# Substitutions in an antibody Fv modelled against β-L-arabinobiosidase

Target sequence, from β-L-arabinobiosidase (HypBA2) of Bifidobacterium longum subsp. longum: TNVDSASKSTTNVAKDADVTGTTYAEKDTNYPAKNAVDGKTVMESFWGTKGSENKTDTLNIKFKDGKQKIDDIRLYFYQSSSSQTISGYAEPANYKLEYQKDDGTWAPIADQVRTPNYAGANYNRIQFTPVETTTIRVTFTPQAGMAVGVKEIEAYNT

Starting Fv, heavy-chain and light-chain variable domains: VH: QVQLVQSGAEVKKPGASVKVSCKAFGYTFMSKMLHWVRQAPGQGLEWVGWIHPNSGNTNYAQKFQGRVTMTRDTSISTAYMELSRLRSDDTAVYYCARIWVAQTAFDIWGQGTMVTVSS VL: DIQMTQSPSSVSASVGDRVTIACRASESISSYLNWYQQRPGKAPQLLIYAASHLQSGVPSRFSGSGSGTDFTLTINSLQPEDFATYYCQQSWTYPYTFGGGTKLEIK

A model of the two together, with the target as the first chain:
Amino acid sequence: TNVDSASKSTTNVAKDADVTGTTYAEKDTNYPAKNAVDGKTVMESFWGTKGSENKTDTLNIKFKDGKQKIDDIRLYFYQSSSSQTISGYAEPANYKLEYQKDDGTWAPIADQVRTPNYAGANYNRIQFTPVETTTIRVTFTPQAGMAVGVKEIEAYNT
Amino acid sequence: QVQLVQSGAEVKKPGASVKVSCKAFGYTFMSKMLHWVRQAPGQGLEWVGWIHPNSGNTNYAQKFQGRVTMTRDTSISTAYMELSRLRSDDTAVYYCARIWVAQTAFDIWGQGTMVTVSS
Amino acid sequence: DIQMTQSPSSVSASVGDRVTIACRASESISSYLNWYQQRPGKAPQLLIYAASHLQSGVPSRFSGSGSGTDFTLTINSLQPEDFATYYCQQSWTYPYTFGGGTKLEIK
Repeated sequence: TNVDSASKSTTNVAKDADVTGTTYAEKDTNYPAKNAVDGKTVMESFWGTKGSENKTDTLNIKFKDGKQKIDDIRLYFYQSSSSQTISGYAEPANYKLEYQKDDGTWAPIADQVRTPNYAGANYNRIQFTPVETTTIRVTFTPQAGMAVGVKEIEAYNT
Repeated sequence: QVQLVQSGAEVKKPGASVKVSCKAFGYTFMSKMLHWVRQAPGQGLEWVGWIHPNSGNTNYAQKFQGRVTMTRDTSISTAYMELSRLRSDDTAVYYCARIWVAQTAFDIWGQGTMVTVSS
Repeated sequence: DIQMTQSPSSVSASVGDRVTIACRASESISSYLNWYQQRPGKAPQLLIYAASHLQSGVPSRFSGSGSGTDFTLTINSLQPEDFATYYCQQSWTYPYTFGGGTKLEIK
């Protein structure tokens, strides 16, 4: 008998999360961090790091409904093209996923399977051994000469 | 068997260039970034940079910017690192290493290529 | 650049001993700290990733701990094949940097 299958969910627990603590958001009001959690994956609704002088920037996601069990994160990157009016954005060179433990310290999300297994131009799915946490953060290293745009981050218990 | 196999040892004069190869076996070459790390005789390890085989994108440590070029030939699953204007302090074993992207750890290393720079 | 300070630079120990190697980062690297073993004349091999997770195939006598700036590699019940140099490495930000190494001699 498989009792574990009863816990599956299609609810995106990152939607409308508190993004306070995101490193660059206070300097660029056109592409604020809240755009990464508004439930939209459209081109113009993204958190953008253009103009950041930081080597990396971190998107901080505190779940609206408190502690959640999650095992599936989806990241959507904005990419500039000739059909887009917003230039200088490409997928990051890498990204790091961490969750906040009960004692307030951060741990890497272990045992990740990434699809694709590098930062894809738009959609990225990251599956992992479930964690229970109130907060996740993602730290992005941009490609040289580019900025990072995050259209959406989603989190699920699948 | 997953492995990275590098070209043989090189002896060069100061001012010359060297190109080291790294051939991948046992996994999809296009799917994993490759890094280069060097080790001078009796010394520790020093990161040189990386190449993404799929896109050809690179990132170099500032110390090597302007002297190093990393390339690849996807048809033969081979990455290259070329270092120009060699000096005696470039004498080192040069390793290619595959990164486990999710954990940012080098899970597979080539056997190393000794590059000796002497007059 | 993040500097990694490793101590001691060398240690001599007997088979069966417990050995502890320290690594300190000049600024927080969260838990993005890896440990490598390098036997003489060989390439490094991954032992521990994410500060405390053993790579597949690594004996359970190896363990890692720490977060932030201070990290430890421990070898319980030292074996003759553990003669090697050990390196810590931060992978928090580029350039990735390594500790100066700890040479472990079995005596």

The site comprised target strands carrying Ala93, Lys96, Glu98, Pro108, Arg114, Thr139 and Thr141, together with loops carrying Gln112, Tyr118 and Gln143. In the starting complex, the light chain covered the area around Lys96, while the heavy chain met Ala93, Arg114 and the loops. Residues are numbered sequentially along each chain, not by an antibody convention.

All structures and binding changes reported here were computed rather than measured. Each candidate was compared with the baseline, the best design up to that point.

## 1. Heavy-chain Ala102Glu

Ala102, in CDR-H3, rested against target Gln112 and Arg114. Its replacement by glutamate was computed to be unfavorable, and alanine was kept. The candidate could not be placed reliably on the target. Although glutamate can pair with arginine, this position may have had too little room for a long, charged side chain.

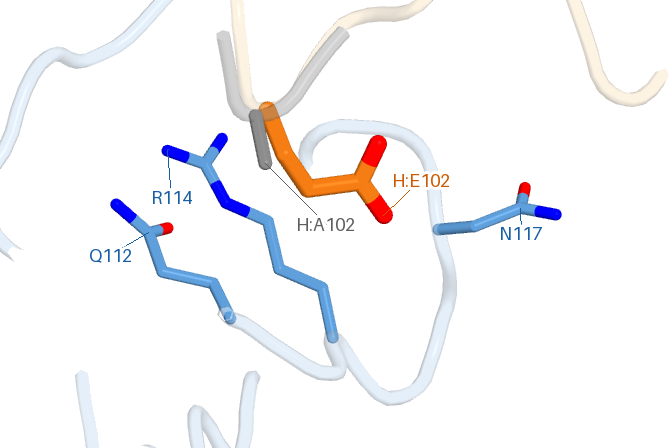
Heavy-chain Ala102Glu, with the old side chain in gray, the new one in orange, and target Gln112, Arg114 and Asn117 in blue. These views use one predicted model apiece and draw its polar contacts as dashes; the text goes by what most predictions agree on, which may be fewer bonds.

## 2. Heavy-chain Gln103Tyr

Gln103, also in CDR-H3, only grazed the target loop from Ile109 to Gln112. With tyrosine, the modelled interaction got stronger, and this candidate became the baseline. Tyr103 formed hydrogen bonds to the backbone of target Ile109, Asp111 and Gln112. Its rigid ring probably held the hydroxyl against groups that the flexible glutamine had engaged poorly.

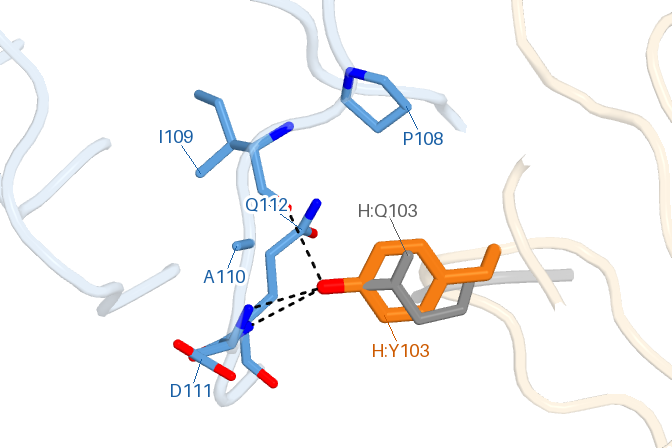
Heavy-chain Gln103Tyr beside target residues Pro108 through Gln112.

## 3. Heavy-chain Met30Thr

Met30, in CDR-H1, had no consistent contact with the target. Threonine was strongly disfavored by the calculation and was not retained. No dependable binding arrangement emerged, and direct contacts did not explain the loss.

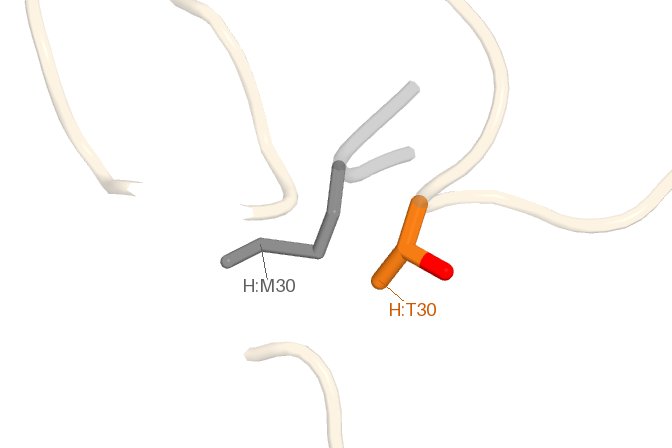
Heavy-chain Met30Thr, with no target residue near enough to be drawn.

## 4. Heavy-chain Met30Asp

The same methionine, without a regular partner on the target, was next changed to aspartate. This candidate was far inferior by the score, so Met30 stayed. The position of the Fv was again uncertain. Since both shorter, more polar replacements fared badly, methionine may have supported the shape of CDR-H1.

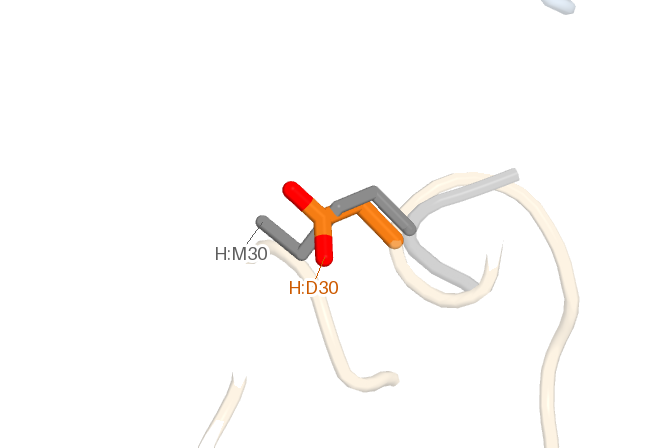
Heavy-chain Met30Asp, with the baseline Fv superimposed on the candidate and no target residue within drawing range.

## 5. Light-chain Trp92Gly + Thr93Ser

In CDR-L3, Trp92 lay against target Lys96 and Thr139 and hydrogen-bonded to Lys96 through its backbone. Thr93 brushed target Lys55 and Thr56. The pair of substitutions was predicted to be very harmful, and the baseline stood. No reliable complex was obtained. Losing the indole surface and loosening the loop with glycine seemed the likelier cause, although neither substitution was tested alone.

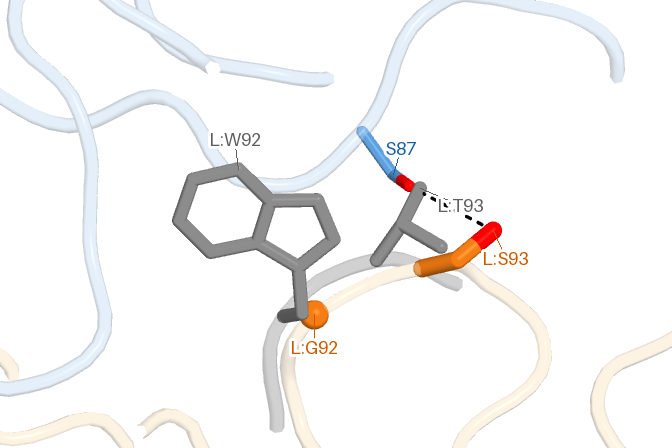
Light-chain Trp92Gly + Thr93Ser near target Ser87, with the baseline Fv superimposed on the candidate.

## 6. Heavy-chain Lys32Phe + Ala102Ser

In the baseline, Lys32 of CDR-H1 contacted target Asn117, and Ala102 contacted target Gln112. The combination was predicted to be harmless but offered no advantage, and it was not carried forward.

Both contacts persisted, and Ser102 added a hydrogen bond to the Gln112 backbone. Heavy-chain Ser31 also met target Asn117, while heavy-chain Asn54 touched and hydrogen-bonded to target Tyr118. Serine was apparently small enough for position 102, but the new bonds may only have repaid the cost of displacing water.

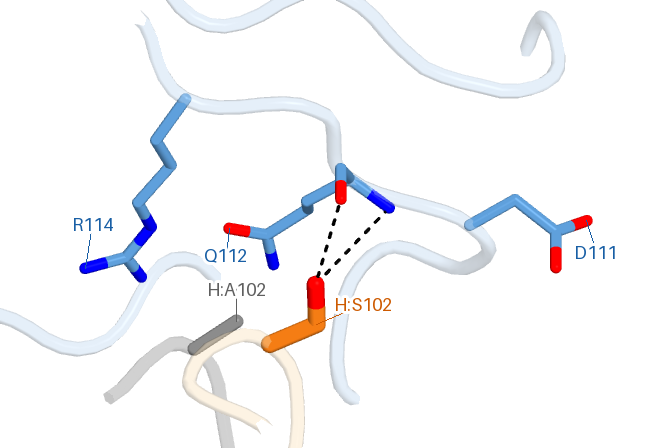
Heavy-chain Ala102Ser with target Asp111, Gln112 and Arg114.

## 7. Heavy-chain Lys32Tyr + light-chain His53Arg

Heavy-chain Lys32 sat against target Asn117, whereas light-chain His53, in CDR-L2, had no lasting target contact. The calculation strongly favored this candidate, which became the baseline.

Tyr32 touched Asn117 only lightly, and Arg53 reached target Ala110. Elsewhere, heavy-chain Asn54 gained a hydrogen bond to target Tyr118, and heavy-chain Tyr103 met target Pro108. The benefit may have come from a small resettling of the interface, and it could not be assigned to either substitution. The Asn54 bond was unlikely to explain it alone, having also appeared in candidate 6.

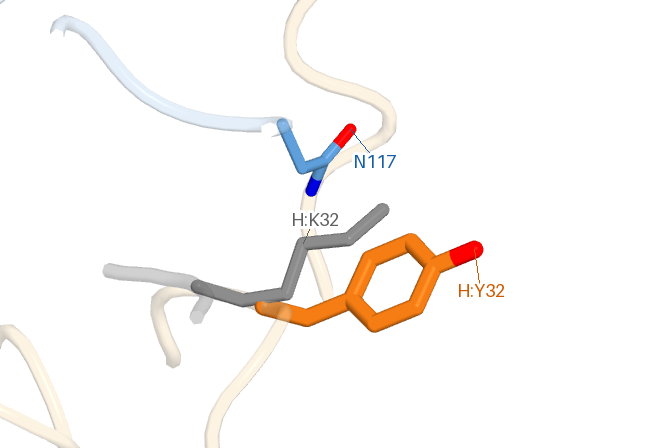
Heavy-chain Lys32Tyr beside target Asn117.

## 8. Heavy-chain Thr104Asp + light-chain Ser91Gln

Both original residues faced target Lys96: Thr104 of CDR-H3 skimmed it, and Ser91 of CDR-L3 bonded to it through the backbone. The modelled interaction got much weaker, and neither substitution was kept.

The contacts with Lys96 were essentially unchanged. However, heavy-chain Tyr103 lost its contact with target Pro108 and its bonds to the Ile109 and Asp111 backbone, while heavy-chain Trp100 and Val101 gained contacts with target Asn117 and Arg114, respectively. This suggested a costly shift of CDR-H3, which either substitution could have caused.

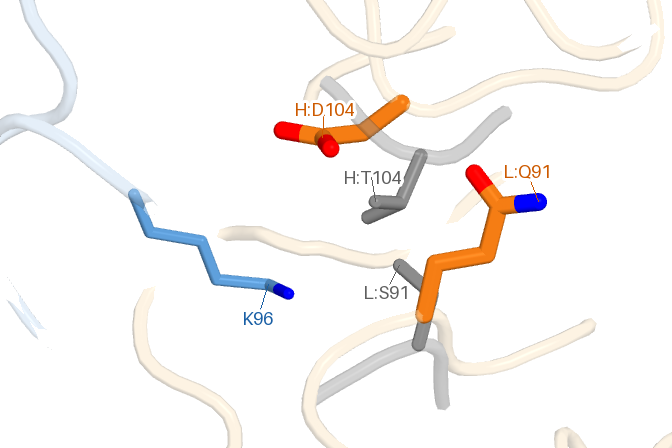
Heavy-chain Thr104Asp + light-chain Ser91Gln around target Lys96.

## 9. Light-chain Ser31Arg

Ser31, in CDR-L1, was tucked against target Pro108. Arginine was computed to be highly unfavorable, leaving the baseline unchanged. The Fv had no well-defined placement, plausibly because a long, charged side chain could not fit against the proline ring.

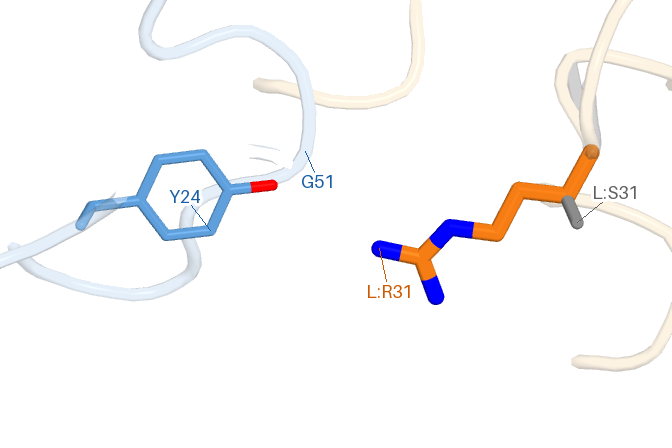
Light-chain Ser31Arg with target Tyr24 and Gly51, the baseline Fv being superimposed on the candidate.

## 10. Heavy-chain Thr104Phe + light-chain Tyr32Asn

Heavy-chain Thr104 made marginal contact with target Lys96, while light-chain Tyr32, in CDR-L1, spanned target Lys96, Glu98 and Pro108. The candidate was far inferior by the score and was set aside. Its complex was too uncertain for contacts to be read. Crowding by phenylalanine, loss of nonpolar surface with asparagine, or both could have been responsible.

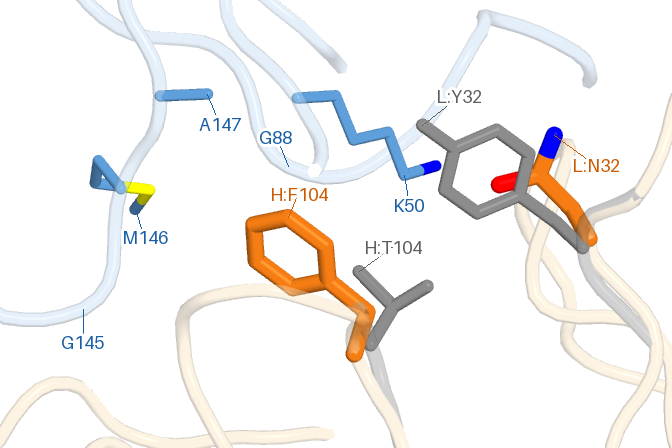
Heavy-chain Thr104Phe + light-chain Tyr32Asn with target Lys50, Gly88 and Gly145 through Ala147, the baseline Fv being superimposed on the candidate.

## 11. Heavy-chain Val101His + Thr104Glu

Within CDR-H3, Val101 leaned on target Tyr118, and Thr104 lay at the edge of target Lys96. Together the substitutions were predicted to be helpful, and both entered the baseline.

His101 contacted target Asn117 as well as Tyr118, and Glu104 rested against target Asn94. Light-chain Tyr94 gained contact with target Ala93, although the backbone of heavy-chain Ser31 lost a hydrogen bond to Asn117. The longer side chains probably filled the interface better, but their contributions were not separated. No salt bridge from Glu104 to Lys96 was seen.

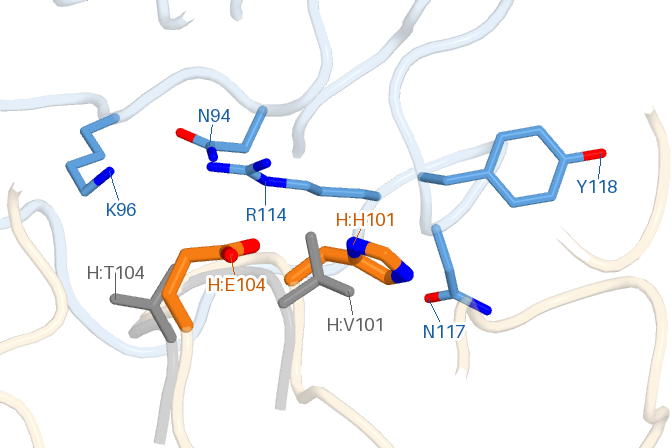
Heavy-chain Val101His + Thr104Glu with target Asn94, Lys96, Arg114, Asn117 and Tyr118.

## 12. Light-chain Tyr32Ile + Arg53Val

Tyr32 covered target Lys96, Glu98 and Pro108 and by now also hydrogen-bonded to the Leu97 backbone. Arg53 only just reached target Ala110. The candidate was about level with the baseline by the score and was not adopted.

Ile32 kept only the Lys96 contact, and Val53 had no stable partner. New backbone hydrogen bonds, from heavy-chain Met30 to target Tyr118 and from heavy-chain His101 and Ala102 to target Arg114, may have offset these losses.

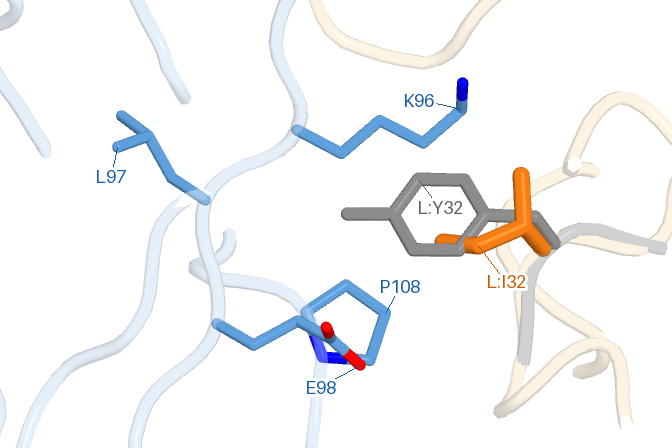
Light-chain Tyr32Ile with target Lys96, Leu97, Glu98 and Pro108.

## 13. Heavy-chain Trp50Leu

Trp50, in CDR-H2, abutted target Ala93. Leucine was computed to be roughly neutral, and the baseline retained tryptophan. Leu50 made no consistent target contact, and heavy-chain His52 lost touch with target Tyr118. In possible compensation, heavy-chain Met33 met Ala93, and the heavy-chain His101 backbone bonded to target Arg114.

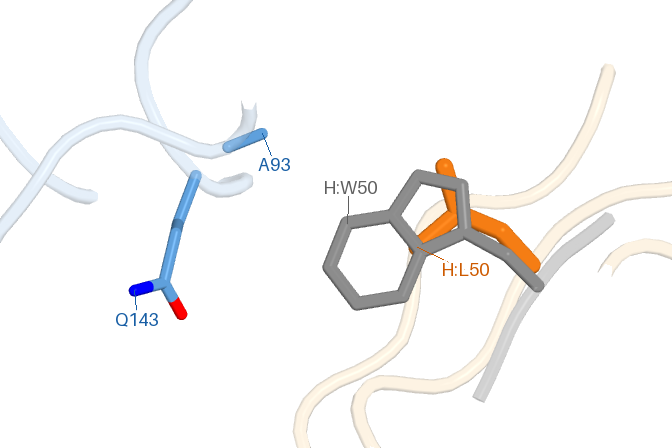
Heavy-chain Trp50Leu with target Ala93 and Gln143.

## 14. Heavy-chain Met33Phe + Asn57Gln

Met33, in CDR-H1, lightly touched target Ala93 and Tyr118, and Asn57, in CDR-H2, hydrogen-bonded to target Gln143. The modelled interaction stayed about as strong, so the baseline was kept.

Phe33 made fuller contact with both partners, and light-chain Arg53 settled against target Ala110, but Gln57 lost the hydrogen bond. Better packing and a poorer polar fit may have cancelled out.

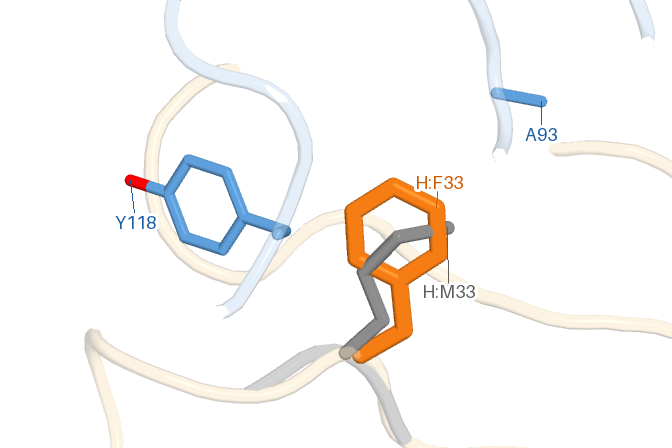
Heavy-chain Met33Phe with target Ala93 and Tyr118.

## The final design and what the predictions favor

Candidate 11 was the best overall and was far superior to the start by the score. It carried heavy-chain Lys32Tyr + Val101His + Gln103Tyr + Thr104Glu and light-chain His53Arg.

Final Fv: VH: QVQLVQSGAEVKKPGASVKVSCKAFGYTFMSYMLHWVRQAPGQGLEWVGWIHPNSGNTNYAQKFQGRVTMTRDTSISTAYMELSRLRSDDTAVYYCARIWHAYEAFDIWGQGTMVTVSS VL: DIQMTQSPSSVSASVGDRVTIACRASESISSYLNWYQQRPGKAPQLLIYAASRLQSGVPSRFSGSGSGTDFTLTINSLQPEDFATYYCQQSWTYPYTFGGGTKLEIK

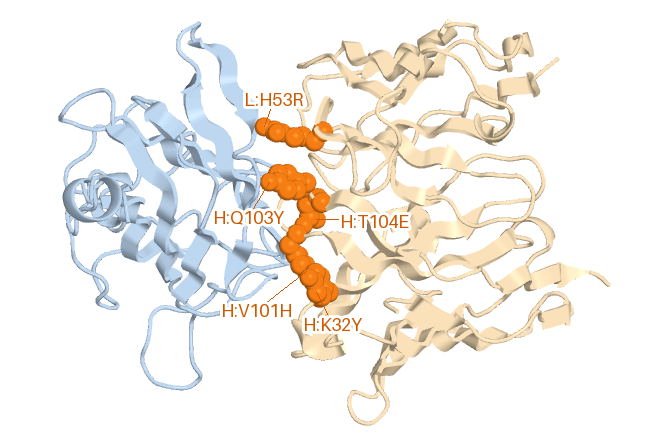
The final complex, with the target in pale blue, the Fv in pale orange and side chains that differ from the start as orange spheres.

On the light chain, the predictions favored a close fit around target Lys96, Glu98 and Pro108. This involved a large aromatic residue at 92, backbone hydrogen bonds from 91 and 92, a hydrogen-bonding serine at 30 and a small residue at 31. Position 32 appeared to need nonpolar bulk against Lys96, from tyrosine or, in one pairing, isoleucine.

On the heavy chain, the clearest preference was for tyrosine at 103, bonded to the backbone of the target loop from Ile109 to Gln112. Small residues suited 102, and His101 with Glu104 was favored as a pair facing target Asn117, Tyr118 and Asn94. Heavy-chain Tyr32 with light-chain Arg53 was strongly favored, again as a pair, although the arginine was replaceable in one combination. Heavy-chain positions 33, 50 and 57 tolerated the alternatives tried.

The predictions argued against long, charged residues at heavy-chain 102 or light-chain 31, and against short polar replacements for heavy-chain Met30, despite its lack of steady contact. Paired substitutions gave less specific warnings against stripping bulk from light-chain 32 or 92 and against changes that pull heavy-chain Tyr103 away from the target loop.